# An antibody Fv against a cupin domain protein

The target is a cupin domain protein from Actinomycetota: MELVHLTPTADELLAAAREASSGRAARSIRSGRDARLRQTLMALTRGRGLDDHVAPGEATLQVVVGSVRLRWEEQALDLDAGDWVELPDAVHALDAETDAVVLLTVSVR

The starting binder is an antibody Fv: VH: QVQLVESGGGVVQPGRSLRLSCAASGFNFEDYQMHWVRQAPGKGLEWVAVMDDIYNLIDYVDSVKGRFTISRDNSKNTLYLQMNRLRAEDTAVYYCARLNVSRSPSDPGKGYVTMDVWGQGTTVTVSS VL: DIQMTQSPSSLSASVGDRVTITCRASQGIDYFLGWYQQKPGKAPKRLIYAASNLASGVPSRFSGSGSGTEFTLTISSVQPEDFVTYYCLQNKESPWTFGGGTKVEIK

Folding the sequences together gives this model.
Amino acid sequence: MELVHLTPTADELLAAAREASSGRAARSIRSGRDARLRQTLMALTRGRGLDDHVAPGEATLQVVVGSVRLRWEEQALDLDAGDWVELPDAVHALDAETDAVVLLTVSVR
Amino acid sequence: QVQLVESGGGVVQPGRSLRLSCAASGFNFEDYQMHWVRQAPGKGLEWVAVMDDIYNLIDYVDSVKGRFTISRDNSKNTLYLQMNRLRAEDTAVYYCARLNVSRSPSDPGKGYVTMDVWGQGTTVTVSS
Amino acid sequence: DIQMTQSPSSLSASVGDRVTITCRASQGIDYFLGWYQQKPGKAPKRLIYAASNLASGVPSRFSGSGSGTEFTLTISSVQPEDFVTYYCLQNKESPWTFGGGTKVEIK
């Protein structure tokens, strides 16, 4: 059992994202090749994001820092720190409205 | 344009190791799930391994679990396959492939993952 | 694991023939099935995704059909460049698995 301090980790990732040419930095929080439940903490600088993709299984998004916009089909949802949503079973994209950190969780099949 | 180039293949004795590389260009490498697929001489295609940094997906075909490790270096736009304790049956051409989403023509909100770009392969021969 | 049974393993055809290749899945895979073409010494090339969708740049003589457990690739009028090998791939569940391949040979 390994303790992860999300807030200090999120701060570290944001600093790294600001220095990266991609504007992104991520770290596995729950990992292991045999783990079905996977979690990734991802920092995005304002104006960056994740392009259109589909999740590889049932997935959720939680905003740890800042604000993001989730877009899918013809819909959009704005989320702030503390918000949680189940990711749609559709092509979706994520935009950072501010510098932001999100926790992505997926149950892989 | 979008391109994948494998390297690092060669002739090795059983029990030895090799590391394959797949250099990517023309796209934002870290956004994409990446796969290794191999083909033994005169045989069909066999899926080997997957890696995805967004959802932290790593998986392998059973025959290589514990011996092969997939990894990537996003700063170098390079995917790797570390192959330890190689066996004669690992002899194959190894391809890397990019996974992408393609939309349904009739329902653009639906997306389907598919391996859309492949490298030309690198040959690994394991023989005494 | 999901097994893919592809048939036939080889076939002979003349230019202009209609060619049909079948893949059967050991369990339901909905429409998570792709078709790939491979010329000798070359990497595979995507033809069909999600059972029936034609990939960009692929000639309209290729079509895919099926869902669930049985899938078909059809070449309506085979051309000289089509005498190569074809594979199906299920991508519903890891490990992803290919069919055994079908070599289309000139009669």

Binder residues carry H: for the heavy chain or L: for the light chain, and target residues have no prefix. Numbering is sequential along each chain and follows no antibody scheme.

The site combines strand residues, including Arg24, Ser28, Arg38, Leu50 and Val106, with loops, notably the stretch from Asp51 to Pro56. At the start, CDR-H1 sets acidic side chains against Arg24, CDR-H2 lies across Leu50, His53, Pro56 and Val106, and CDR-H3 reaches Asp52 and Val91.

Each candidate is made from, and compared with, the best design so far, called the parent. All structures and binding effects here are computed predictions, and experiments might show otherwise.

## CDR-H2 and its surroundings

The first candidate has phenylalanine in place of H:Asp52, aspartate in place of H:Asn56 and tyrosine in place of H:Leu57. It behaves in the model as an improved binder. H:Asp52 has no steady partner, whereas the phenylalanine rests against His53. The other two keep their predecessors' contacts: H:Asp56 hydrogen-bonds to Ser28 and has a backbone hydrogen bond with Arg38, and H:Tyr57 covers Pro56 and Val108.

Elsewhere, H:Ile54 reaches Met42, H:Tyr55 bonds to His92 and H:Val101 meets Asp52, while contacts with Ser22 and Val91 are lost. Added aromatic packing may explain the gain, but no single substitution can be credited. All three are carried forward.

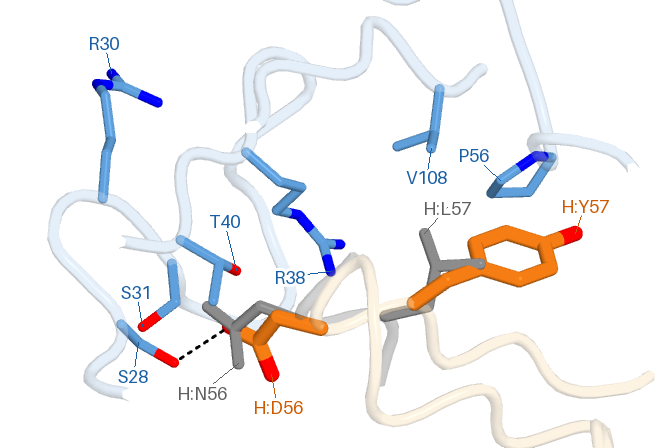
Aspartate in place of H:Asn56 and tyrosine in place of H:Leu57, with old side chains gray, new ones orange, and target residues including Ser28, Arg38, Pro56 and Val108 blue. Dashes in these pictures mark polar contacts in a single prediction; the text follows the consensus of the predictions, so the two can differ.

Next come leucine in place of H:Tyr57, tyrosine in place of H:Arg103 and phenylalanine in place of L:Trp96. Together they are predicted to yield a looser binder. The leucine keeps Pro56 but, in this setting, misses Val108. At H:103, a salt bridge with Asp52 becomes a hydrogen bond from a neutral side chain. Either loss could matter, while L:96 has no steady target contact in either form. The parent stays.

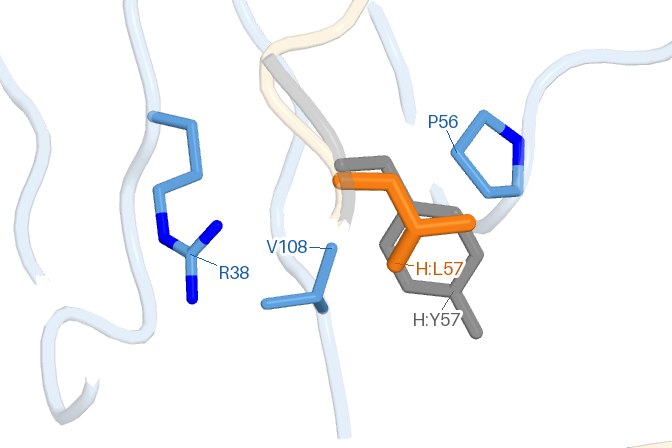
Leucine in place of H:Tyr57, beside Arg38, Pro56 and Val108.

Now take phenylalanine in place of H:Tyr55 and valine in place of H:Tyr57. According to the prediction, they make the binder far worse at holding the target. The phenylalanine keeps the ring's packing and adds Leu104, but without a hydroxyl it loses the hydrogen bonds to His53 and His92. The short valine touches Pro56 and no longer Val108. Both losses are plausible causes, and the pair is dropped.

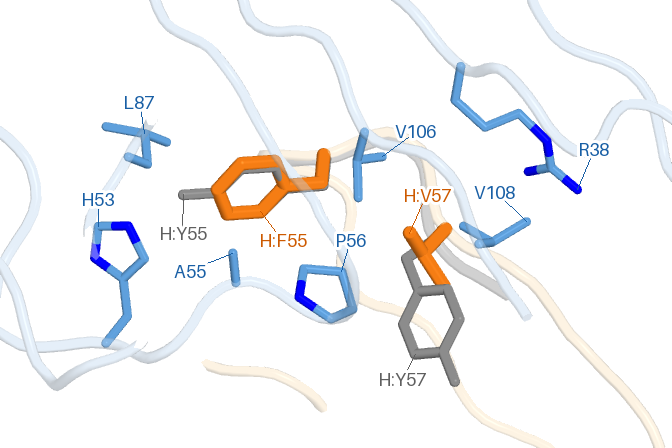
Phenylalanine in place of H:Tyr55 and valine in place of H:Tyr57, with His53, Ala55, Pro56, Leu87, Val106 and Val108.

## Along CDR-H3

Versus the parent, the candidate with alanine in place of H:Gly109 is predicted to be about as good a binder. Glycine only grazes Glu73 and Glu74, and the added methyl group settles against both. So small a contact with charged loop residues seems to be worth little, and the parent keeps its glycine.

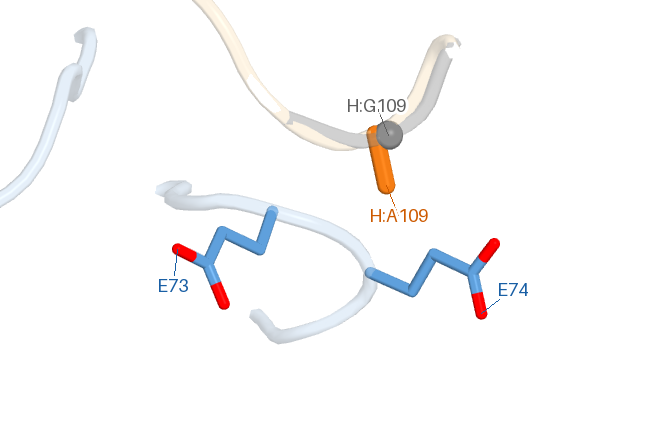
Alanine in place of H:Gly109, next to Glu73 and Glu74.

Glycine in place of H:Asn100 would, on this prediction, make binding stronger. Neither residue has a steady contact with the target, so the effect appears indirect. H:Asp31 now lies against Asp51 and hydrogen-bonds to its backbone, and H:Phe52 extends to Pro56, although H:Glu30 loses a backbone hydrogen bond with Arg24. Removing the side chain may let neighbouring loops seat more closely. This candidate becomes the parent.

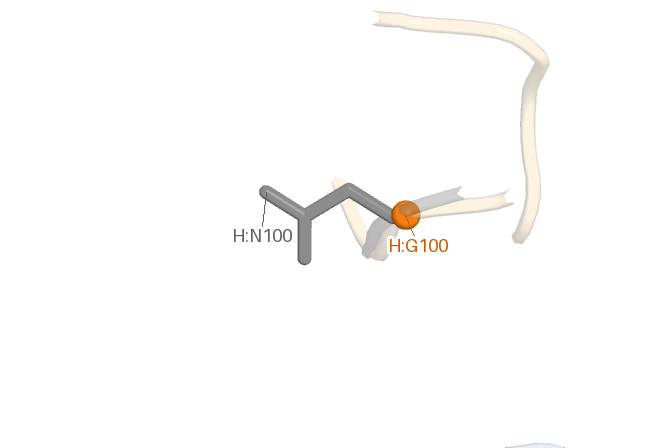
Glycine in place of H:Asn100, with no target residue near enough to be drawn.

## Where CDR-H1 and CDR-H2 meet the strands

The next candidate has histidine in place of H:Phe52, valine in place of H:Ile54 and glutamate in place of H:Arg103. It is modelled as a severely compromised binder. The histidine only brushes His53 and leaves Pro56, while the valine retains Met42 and Leu50. The glutamate gives up the salt bridge, and its charge would be expected to repel Asp52. H:52 and H:103 are thus the likelier sources of harm. None of the three is kept.

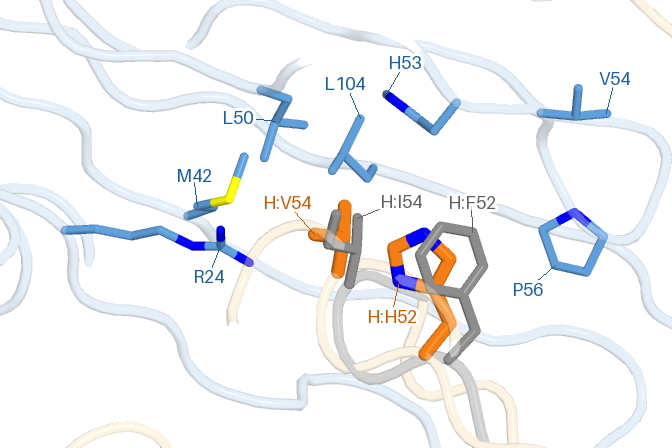
Valine in place of H:Ile54 and histidine in place of H:Phe52, with Met42, Leu50, His53 and Pro56.

Arginine in place of H:Asp56, aspartate in place of H:Tyr57 and glycine in place of L:Ser94 are computed to yield a looser binder. Despite the reversed charge, H:56 keeps its bonds with Ser28 and Arg38, and L:94 has no steady partner before or after. The visible loss is at H:57, where a short, charged side chain fails to cover the nonpolar Val108. The parent is unchanged.

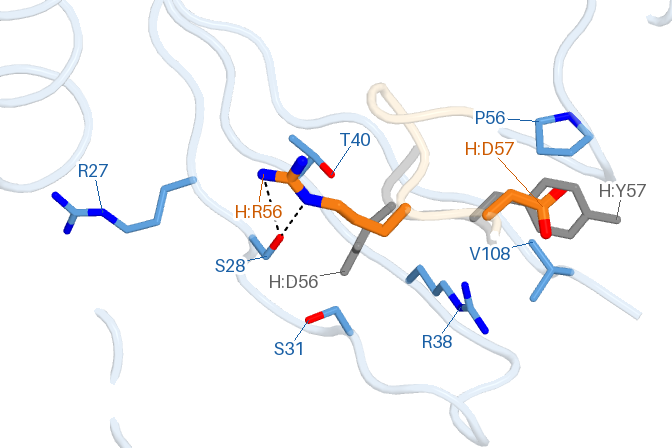
Arginine in place of H:Asp56 and aspartate in place of H:Tyr57, near Ser28, Arg38, Pro56 and Val108.

According to the prediction, tyrosine in place of H:Asp31 makes the binder much worse at holding the target. The aspartate forms a salt bridge with Arg24 and a hydrogen bond to the backbone of Asp51, at the price of sitting near that residue's like charge. Tyrosine lies against both residues and bonds to the backbone of Gly49 instead. These contacts apparently cannot replace the charge pair and the original bond, so aspartate stays.

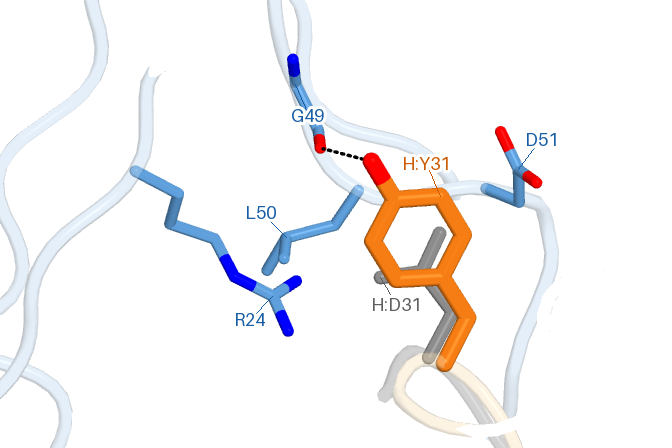
Tyrosine in place of H:Asp31, among Arg24, Gly49, Leu50 and Asp51.

Versus the parent, a candidate with arginine in place of H:Asp31 and glycine in place of H:Phe52 is expected to be by far the weaker binder. The arginine pairs with Asp51, and H:Asp53 takes over the salt bridge with Arg24. Glycine, however, leaves nothing at H:52 to cover His53 and Pro56, and H:Ile54 slips off Met42. The new charge pairs seem not to compensate, though the two substitutions cannot be judged separately. Both are discarded.

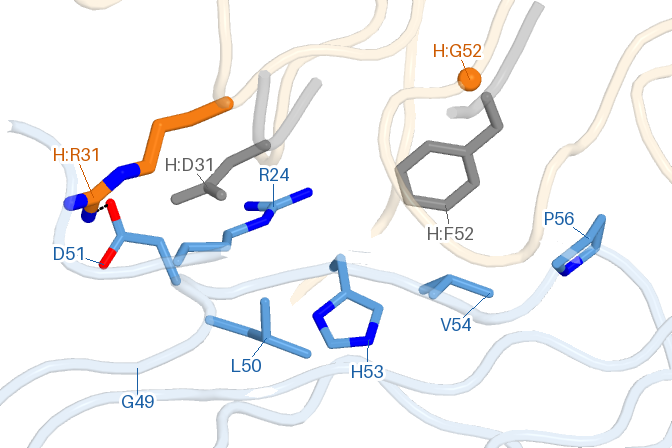
Arginine in place of H:Asp31 and glycine in place of H:Phe52, with Arg24, Asp51, His53 and Pro56.

Tryptophan in place of H:Asp56 and asparagine in place of H:Tyr112 would, as modelled, make binding much weaker. The tryptophan has backbone hydrogen bonds with Arg38 and Thr40, but merely leans on Ser28 where aspartate bonds to it. H:112 loses a faint touch on Val91, which H:Arg103 now contacts. H:Phe52 also leaves Pro56, and H:Val101 leaves Asp52. The bulky indole may displace its neighbours, or the missing tyrosine may unsettle CDR-H3. Neither substitution is kept.

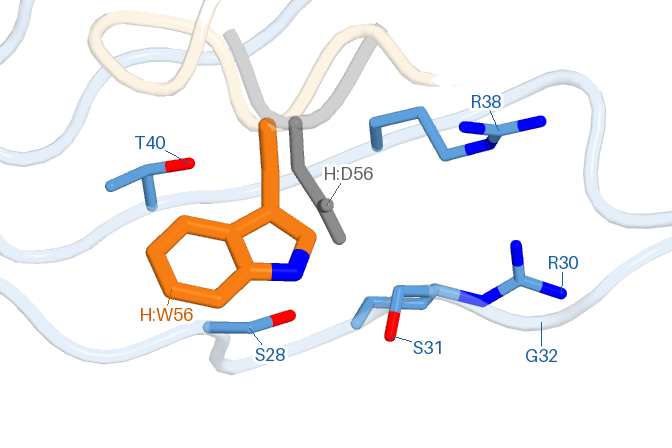
Tryptophan in place of H:Asp56, beside Ser28, Arg38 and Thr40.

## Around the target loop from Asp51 to Pro56

Glycine in place of H:Arg103 renders the modelled binder far less sticky toward the target. The salt bridge with Asp52 disappears, and new packing elsewhere on Leu50, His53 and Arg109 does not make up for it. As a lone substitution, this is the clearest evidence for the arginine's value, and it agrees with the candidates carrying tyrosine or glutamate here. Arginine stays.

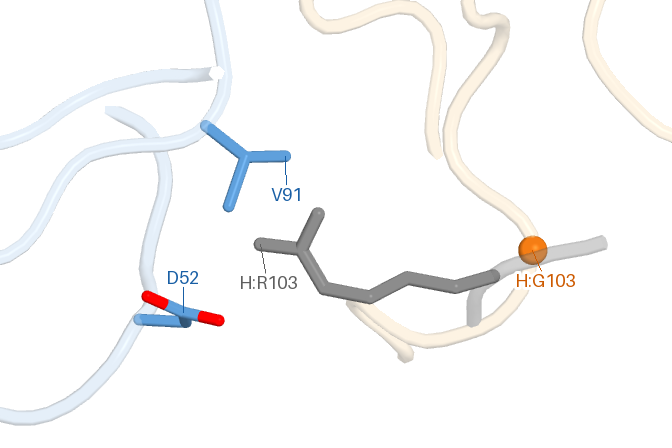
Glycine in place of H:Arg103, near Asp52 and Val91.

The candidate with aspartate in place of H:Tyr55 behaves in the prediction as a badly compromised binder. Aspartate still hydrogen-bonds to His53 and touches Pro56 and Val106, but the ring's packing against His53, Ala55 and Leu87 is gone. H:Asp31 also loses Asp51, and H:Phe52 loses His53. A hydrogen bond alone seems insufficient in this largely nonpolar patch, and the parent keeps tyrosine.

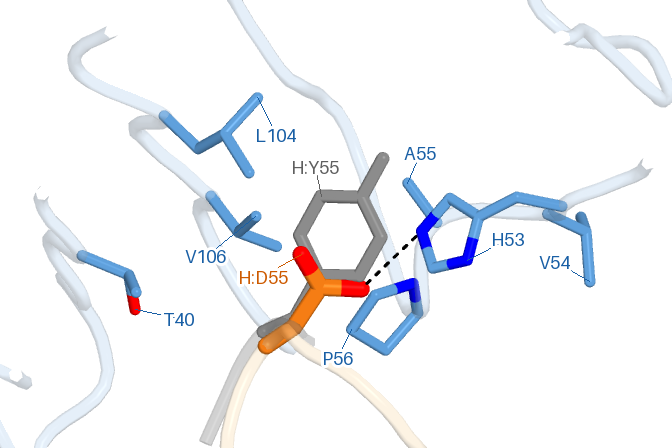
Aspartate in place of H:Tyr55, with His53, Ala55, Pro56 and Val106.

Glutamate in place of H:Tyr57 and leucine in place of H:Gly109 are predicted to yield a much looser binder. Once again H:57 holds Pro56 but loses Val108. The leucine meets Glu74, placing a large nonpolar group against an acidic residue. Either mismatch could contribute, and the pair is set aside.

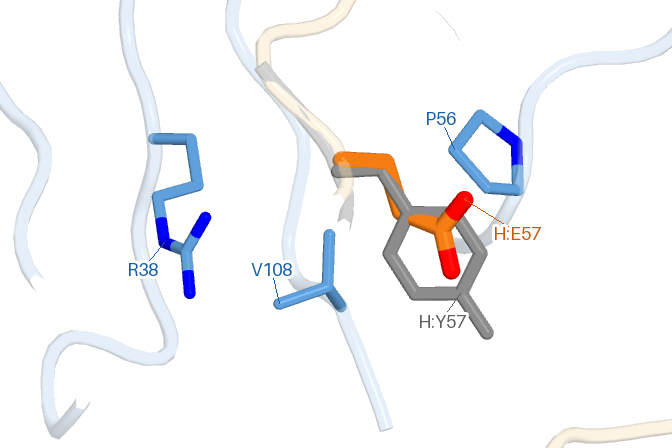
Glutamate in place of H:Tyr57, beside Arg38, Pro56 and Val108.

According to the prediction, leucine in place of H:Val113 makes the binder worse at holding the target. Both side chains rest on Val54, so the contacts do not explain the difference. Valine is retained.

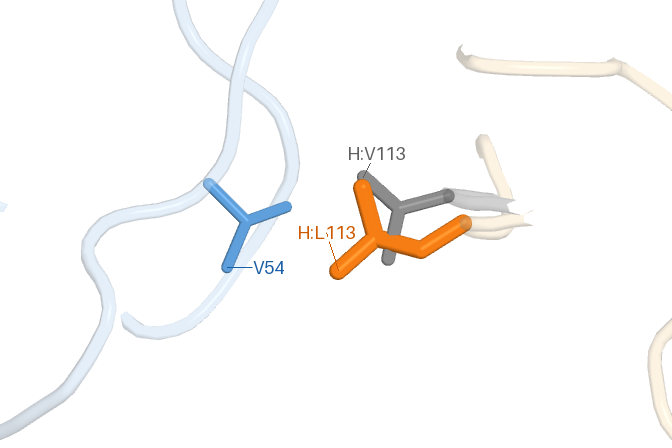
Leucine in place of H:Val113, next to Val54.

Versus the parent, the candidate with lysine in place of H:Tyr32 and alanine in place of H:Gly109 is predicted to be the stronger binder. The tyrosine has no steady target contact, while the lysine just reaches Asp51 and Asp52, where a positive charge could be favorable. The alanine again sits against Glu73 and Glu74. Its neutral result on an earlier parent points toward the lysine, but lysine is never tested alone. Both enter the new parent.

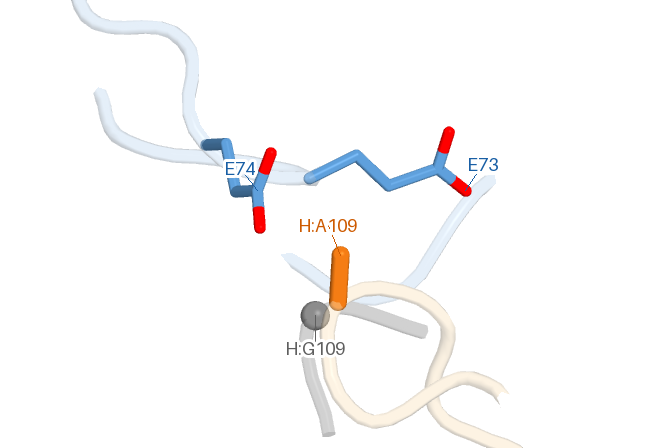
Alanine in place of H:Gly109, shown with Glu73 and Glu74.

Tyrosine in place of H:Phe52 and arginine in place of H:Gly111 would, on this prediction, make binding far weaker. Where glycine only skims Val91, arginine packs against it and adds a salt bridge with Asp52. Yet the tyrosine keeps only His53, losing Pro56, and both H:Asn28 and H:Asp31 lose their hydrogen bonds with Asp51. The disturbance to existing contacts may outweigh the new charge pair. The parent stands.

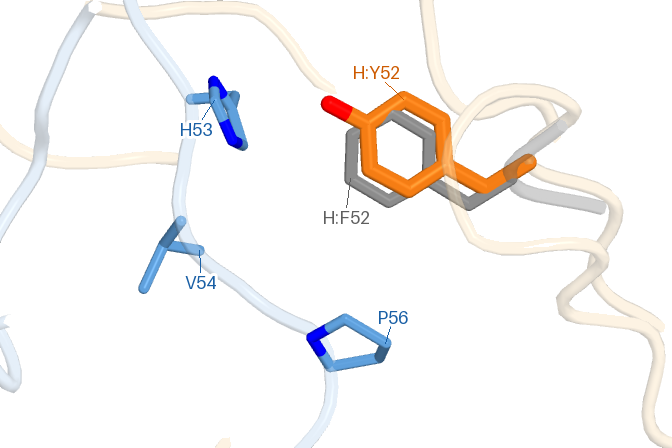
Tyrosine in place of H:Phe52, with His53, Val54 and Pro56.

## The interface as a whole

The best design carries H:Lys32, H:Phe52, H:Asp56, H:Tyr57, H:Gly100 and H:Ala109. It is predicted to bind far better than the starting Fv, and its interface is modelled with confidence.

Its sequence is: VH: QVQLVESGGGVVQPGRSLRLSCAASGFNFEDKQMHWVRQAPGKGLEWVAVMFDIYDYIDYVDSVKGRFTISRDNSKNTLYLQMNRLRAEDTAVYYCARLGVSRSPSDPAKGYVTMDVWGQGTTVTVSS VL: DIQMTQSPSSLSASVGDRVTITCRASQGIDYFLGWYQQKPGKAPKRLIYAASNLASGVPSRFSGSGSGTEFTLTISSVQPEDFVTYYCLQNKESPWTFGGGTKVEIK

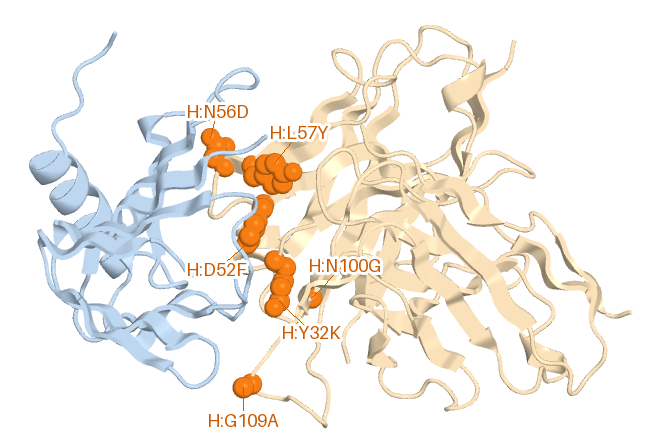
The whole final complex, with the target pale blue, the binder pale orange and the side chains that differ from the start as orange spheres.

The predictions favor a heavy-chain interface with an aromatic centre in CDR-H2. They prefer phenylalanine at H:52 over His53 and Pro56, and tyrosine at H:57 spanning Pro56 and Val108. At H:55 they prefer tyrosine, which offers both a ring for the nonpolar patch and a hydroxyl for His53. Beside these sit an aliphatic side chain at H:54 for Met42 and Leu50, and a small hydrogen-bonding one at H:56 for Ser28.

Around that centre they favor matched charges: aspartate at H:31 for Arg24, arginine at H:103 for Asp52 and possibly lysine at H:32 near Asp51 and Asp52. In CDR-H3 they also prefer glycine at H:100 and valine at H:113.

The changes to avoid, on these predictions, are removing either salt bridge and trading the central rings for small or charged side chains. Added bulk at H:56 or H:111, or leucine at H:109, also deserves caution, although each is seen only alongside another substitution.